The target was a transglycosylase SLT domain-containing protein from Gammaproteobacteria.

Target sequence: MKGVAFGISLSLIPLSSMAADCFDMAGRDYKIDPDLLRAISWQESRFKIDAIGRNPVTGYGSGLMQIDSQHFNELSRYGIKPDHLLSDACLNIYTGAYYLAQA

Starting nanobody (VHH), numbered sequentially along the chain: QVQLVESGGGLVQPGGSLRLSCAASGFNLRYYEMYWVRQAPGKGPEWLSHMSADGSSTKYTDSVKGRFTISRDNAKNTLYLQMNSLKPDDTAVYYCVATFVLDGRLPYWGQGTQVTVSS

All structures and outcomes here were computed, so gains and losses describe predicted interface quality that no experiment has checked.

Round 1 mutated Y to W at position 32, in the binder's CDR1, and gave a predicted gain. The tyrosine had rested against target M25, and the tryptophan kept that contact while also reaching target Y94. Its larger ring probably covered more of this hydrophobic patch, although binder F27 lost touch with M25. The W32 design became the parent, the base for further mutations.

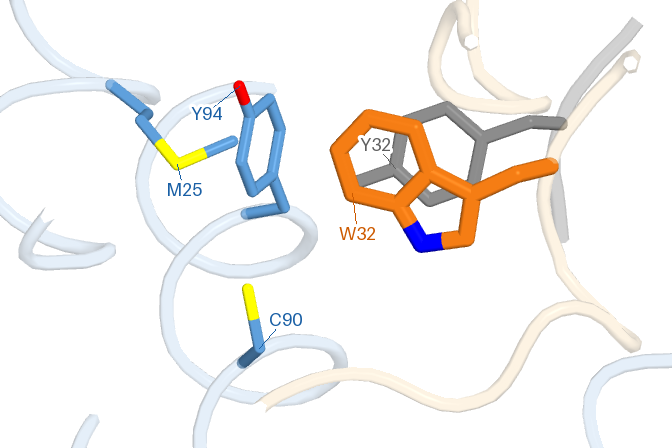
Y to W at position 32, with the old side chain in gray, the new one in orange and target M25, C90 and Y94 in blue. The close-ups each come from a single predicted structure, whose polar contacts are dashed; only those that persist from model to model count as bonds in the text.

In round 2, F to V at position 100, in CDR3, produced a large predicted loss. The parent's phenylalanine lay against L91 and Y94 on a target helix, whereas the valine variant could not be placed reliably on the target. Valine was probably too short to replace the ring.

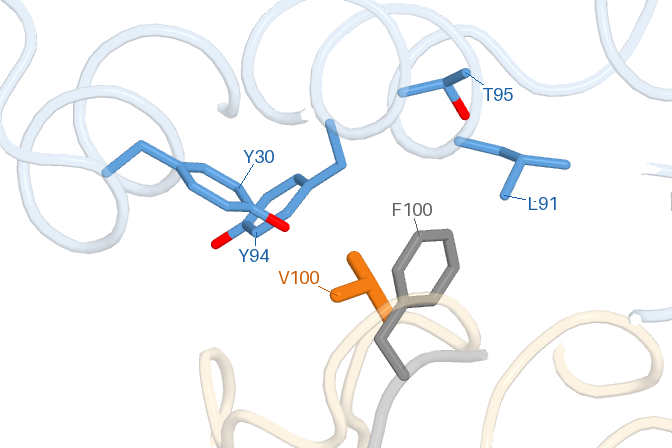
F to V at position 100, beside target Y30, L91, Y94 and T95.

Round 3 tried F to W at position 100, and the result was a predicted loss. Tryptophan retained target L91 and Y94 and added target Y30, while binder V2 picked up target D21. The added contacts did not help, which suggested that the bulkier ring fitted the site less well. F100 stayed.

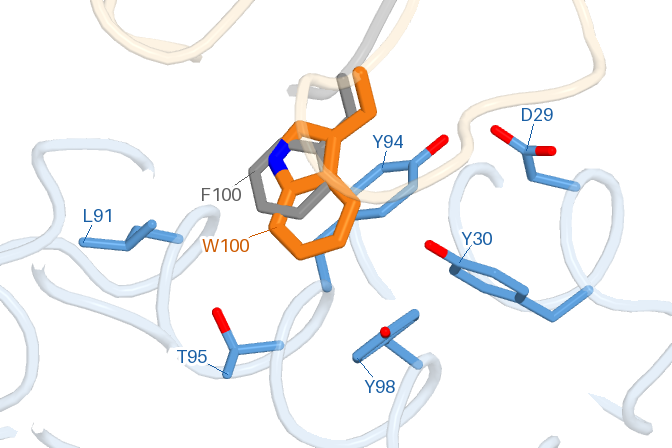
F to W at position 100, among target D29, Y30, L91, Y94, T95 and Y98.

G to M at position 26, in CDR1, left the prediction essentially unchanged in round 4. Glycine had only grazed target C22 and C90, while methionine lay against target M18, D21, C22 and M25. Binder F27 traded target C90 for M25, and binder V2 lost M25, so the new packing may have been offset nearby. The mutation was not kept.

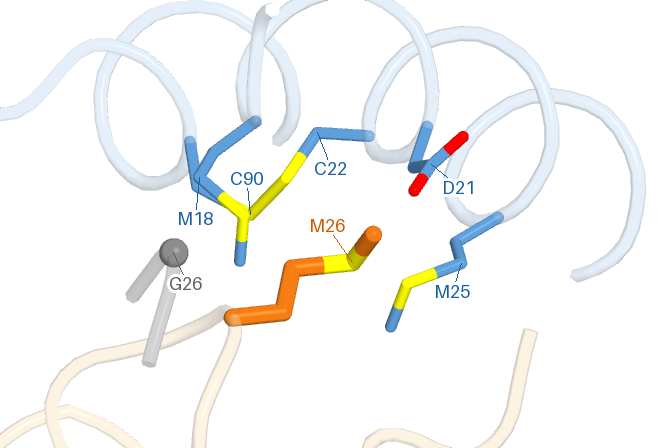
G to M at position 26, with target M18, D21, C22, M25 and C90.

Round 5 introduced F to L at position 100 and brought a large predicted loss. No dependable binding arrangement emerged. Leucine preserved hydrophobic character, so the packing against target L91 and Y94 seemed to need the flat aromatic face as well.

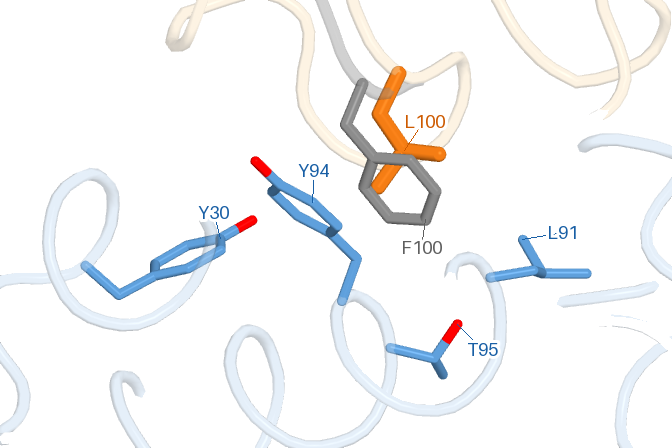
F to L at position 100, near target Y30, L91, Y94 and T95.

Round 6, N to T at position 28 in CDR1, came out about level with the parent. Asparagine had made only marginal contact with D88 in a target loop, and threonine formed a hydrogen bond to it. Binder Q1 and V2 also gained backbone hydrogen bonds to target D21. These bonds may have done little more than replace bonds to water, and N28 was retained.

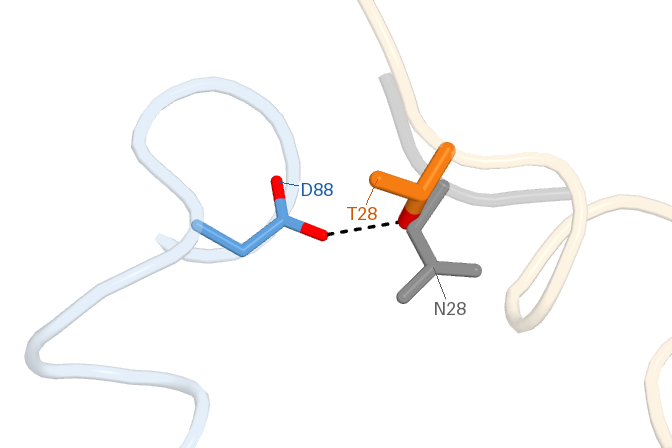
N to T at position 28, next to target D88.

In round 7, L to H at position 106, in CDR3, led to a predicted loss. Leucine had leaned on target R28 and D29, with a backbone hydrogen bond to D29. Histidine bonded to the D29 backbone and touched target D29 and Y30, leaving R28. Elsewhere, binder L102 and R105 lost their backbone hydrogen bonds to Y30 and D29, and binder W32 lost target M25. New contacts from binder F100 to target T95 and binder D103 to Y30 apparently did not compensate.

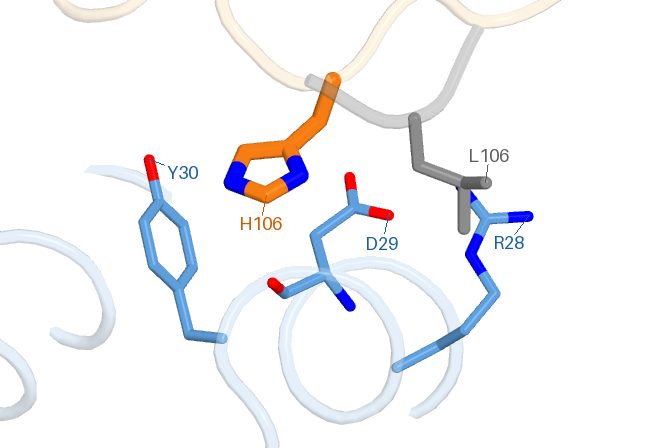
L to H at position 106, with target R28, D29 and Y30.

Round 8 changed D to S at position 103, in CDR3, and registered a predicted loss. Aspartate had only brushed target Y30 and Y98, and serine sat just as lightly against these and target D29. Binder Y31 gained a hydrogen bond to the backbone of target K81. The contacts did not explain the loss.

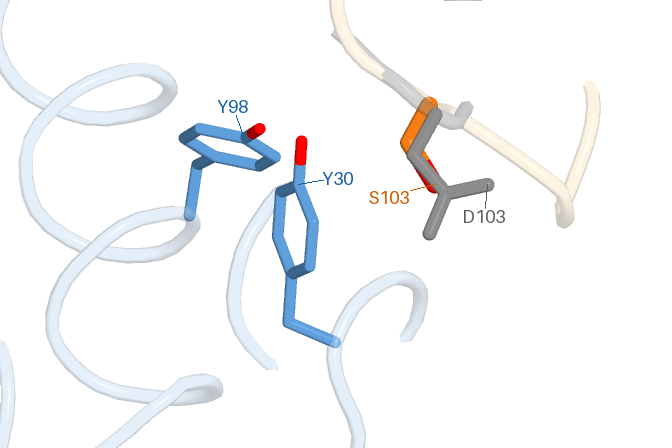
D to S at position 103, near target Y30 and Y98.

With L to N at position 102, in CDR3, round 9 returned a large predicted loss. The parent's leucine nestled among target L75, Y78, I80, T95 and Y98 and made a backbone hydrogen bond to target Y30. The variant had no trustworthy placement, plausibly because burying an amide in this mostly nonpolar pocket was costly.

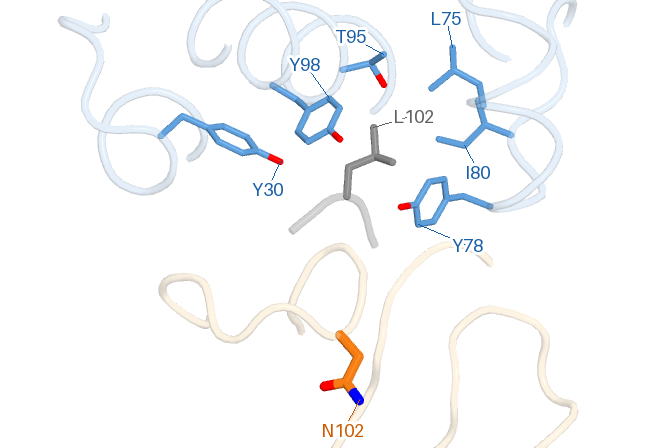
L to N at position 102, with the variant overlaid on the parent's pose among target Y30, L75, Y78, I80, T95 and Y98.

Round 10 tested L to S at position 102. The predicted loss was large, and the binder's position on the target was uncertain. Small, polar serine presumably could not fill the space that leucine had occupied between target L75, Y78, I80, T95 and Y98.

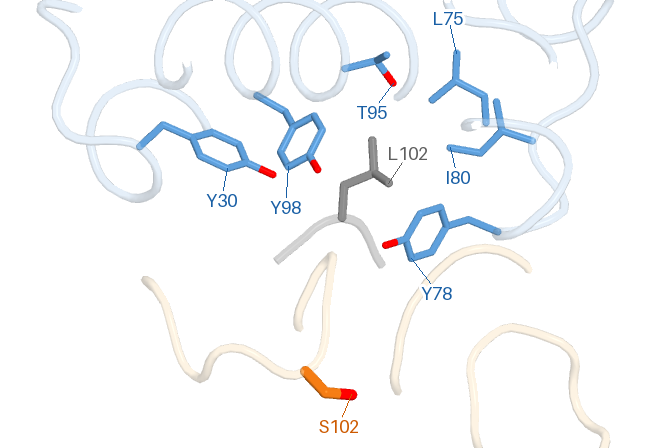
L to S at position 102, with the variant superimposed on the parent's pose beside target Y30, L75, Y78, I80, T95 and Y98.

F to Y at position 100 gave a predicted loss in round 11. Tyrosine preserved the packing against target L91 and Y94 and added hydrogen bonds to the L91 backbone and to target T95. Those bonds may not have repaid the cost of stripping water from the hydroxyl and fitting it into a snug site.

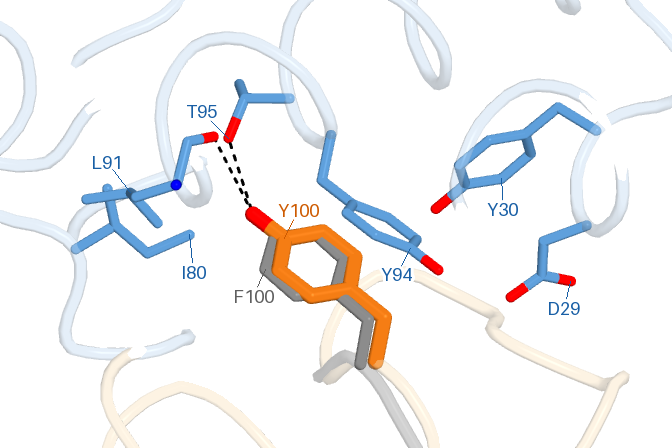
F to Y at position 100, among target D29, Y30, I80, L91, Y94 and T95.

Round 12 mutated G to N at position 104, in CDR3, for a large predicted loss. Glycine had merely skimmed target D29 and Y30, and asparagine found no consistent partner. However, binder L102 and R105 lost their backbone hydrogen bonds to Y30 and D29, and binder L106 came away from target R28. Glycine probably permitted a loop shape that positioned its neighbours.

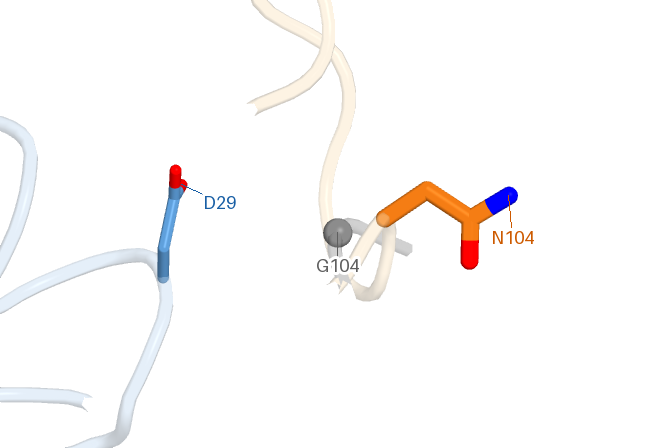
G to N at position 104, beside target D29.

In round 13, Y to W at position 31, in CDR1, yielded a predicted gain. Tyrosine had contacted target I80, H84 and L91 and hydrogen-bonded to H84. Tryptophan kept that packing, extended it to target G79 and bonded to target D88 instead, while binder V2 gained target D21. The indole seemed to suit this patch by combining a broad surface with an NH donor for the carboxylate. The design with W31 and W32 became the parent.

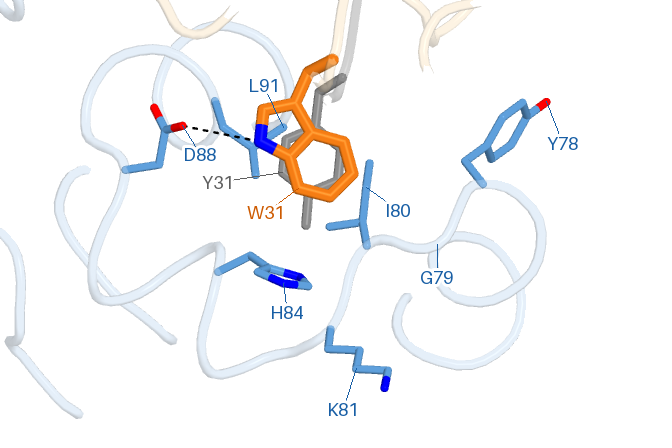
Y to W at position 31, with target Y78, G79, I80, K81, H84, D88 and L91.

Round 14 made the mutation W to S at position 31, which caused a large predicted loss. Of tryptophan's packing and its bond to target D88, only a faint contact with target L91 remained. Binder N28 gained a hydrogen bond to D88, and binder R30 met target H84 and formed a salt bridge with D88. These substitutes apparently could not replace the aromatic surface.

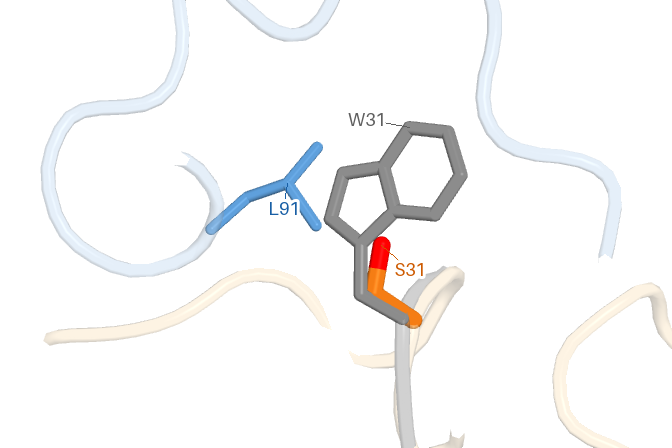
W to S at position 31, with the parent overlaid on the new pose near target L91.

L to I at position 102 made no appreciable difference to the prediction in round 15. Isoleucine held target Y78, I80 and Y98 but lacked leucine's contacts with target L75 and T95 and the backbone bond to target Y30. Binder D103 gained packing against Y98. Set beside the asparagine and serine results, this suggested that hydrophobic bulk mattered more than exact branching. The parent kept L102.

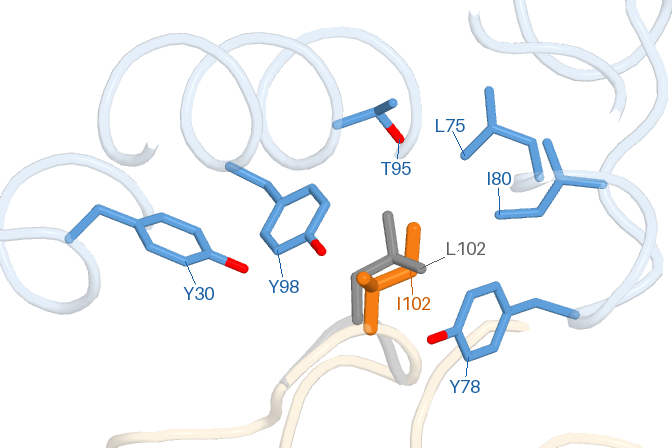
L to I at position 102, among target Y30, L75, Y78, I80, T95 and Y98.

Round 16 examined W to V at position 32, and a large predicted loss followed. Tryptophan had spanned target M25 and Y94, while the valine design gave no credible complex. With tryptophan ahead of tyrosine and valine far behind, the site appeared to favor a large ring.

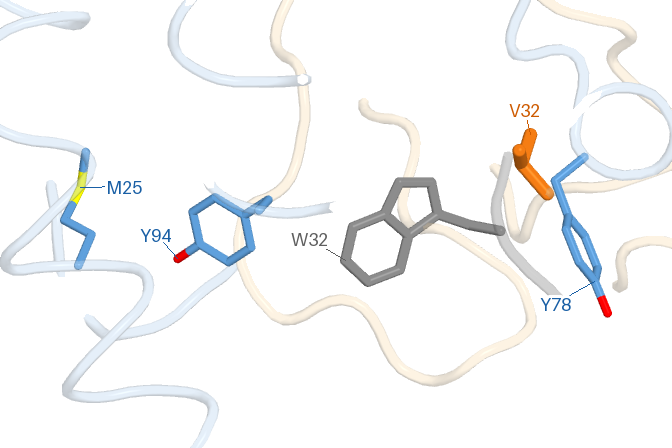
W to V at position 32, beside target M25, Y78 and Y94.

For round 17, the mutation was F to D at position 100 and the outcome a large predicted loss. The binder could not be positioned with any certainty. Aspartate removed the ring that had faced target L91 and Y94 and probably added the penalty of a charge in nonpolar surroundings.

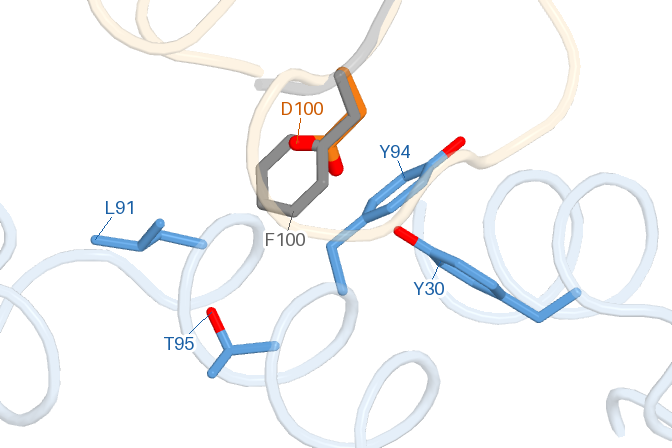
F to D at position 100, with the variant laid over the parent's pose near target Y30, L91, Y94 and T95.

Round 18, L to I at position 106, was predicted to be neutral. Isoleucine reproduced leucine's packing against target R28 and D29 and the backbone hydrogen bond to D29. Unlike histidine, a similar aliphatic side chain seemed to leave the loop undisturbed. L106 remained in the parent.

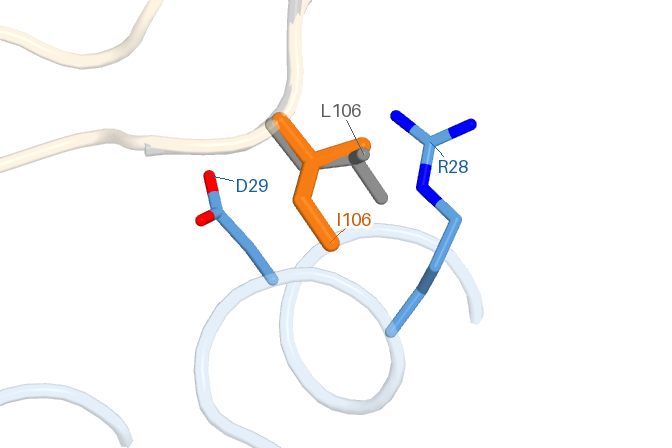
L to I at position 106, next to target R28 and D29.

Round 19 changed Y to I at position 108, in CDR3, and delivered a predicted gain. Both side chains rested on target M25, and the only other difference was that binder W32 lost its contact with M25. Isoleucine may have fitted the methionine more comfortably, but the contacts gave no clear reason. The mutation was kept.

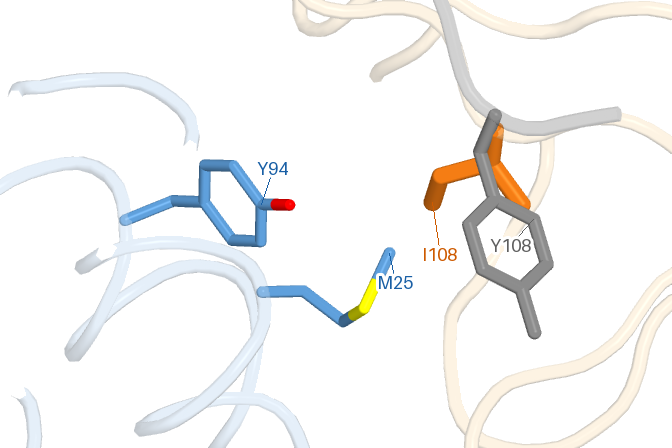
Y to I at position 108, with target M25 and Y94.

The best design was the one from round 19, which combined Y to W at position 31, Y to W at position 32 and Y to I at position 108. It showed a large predicted gain over the starting nanobody, and its interface was modelled with confidence.

Final sequence: QVQLVESGGGLVQPGGSLRLSCAASGFNLRWWEMYWVRQAPGKGPEWLSHMSADGSSTKYTDSVKGRFTISRDNAKNTLYLQMNSLKPDDTAVYYCVATFVLDGRLPIWGQGTQVTVSS

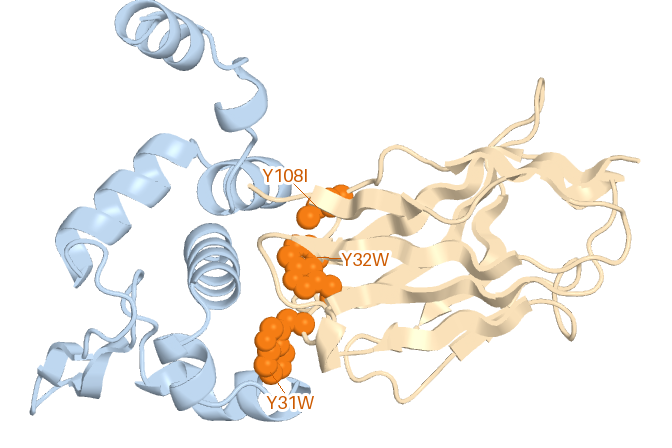
The whole final complex, with the target in pale blue, the binder in pale orange and the side chains that differ from the start as orange spheres.

Overall, the predictions favored an interface carried by hydrophobic side chains at binder positions 31, 32, 100 and 102. In CDR1, they preferred tryptophan at 31, covering target G79, I80, H84 and L91 and bonding to D88, and tryptophan at 32, against target Y94. In CDR3, they preferred phenylalanine at 100, against target L91 and Y94, even over other aromatics. Leucine or isoleucine served at 102, in the pocket around target Y78, I80 and Y98, and at 106, beside target R28 and D29. Isoleucine was favored over tyrosine at 108, against target M25, and binder D103 and G104 were best left alone despite their light contact.

The predictions argued against small side chains at 31, 32 and 100, polar ones at 100 and 102, and mutations that cost CDR3 its backbone bonds from both L102 and R105 to target Y30 and D29. Extra contacts or hydrogen bonds, as seen at binder positions 26, 28 and 100, were not enough by themselves for a predicted gain.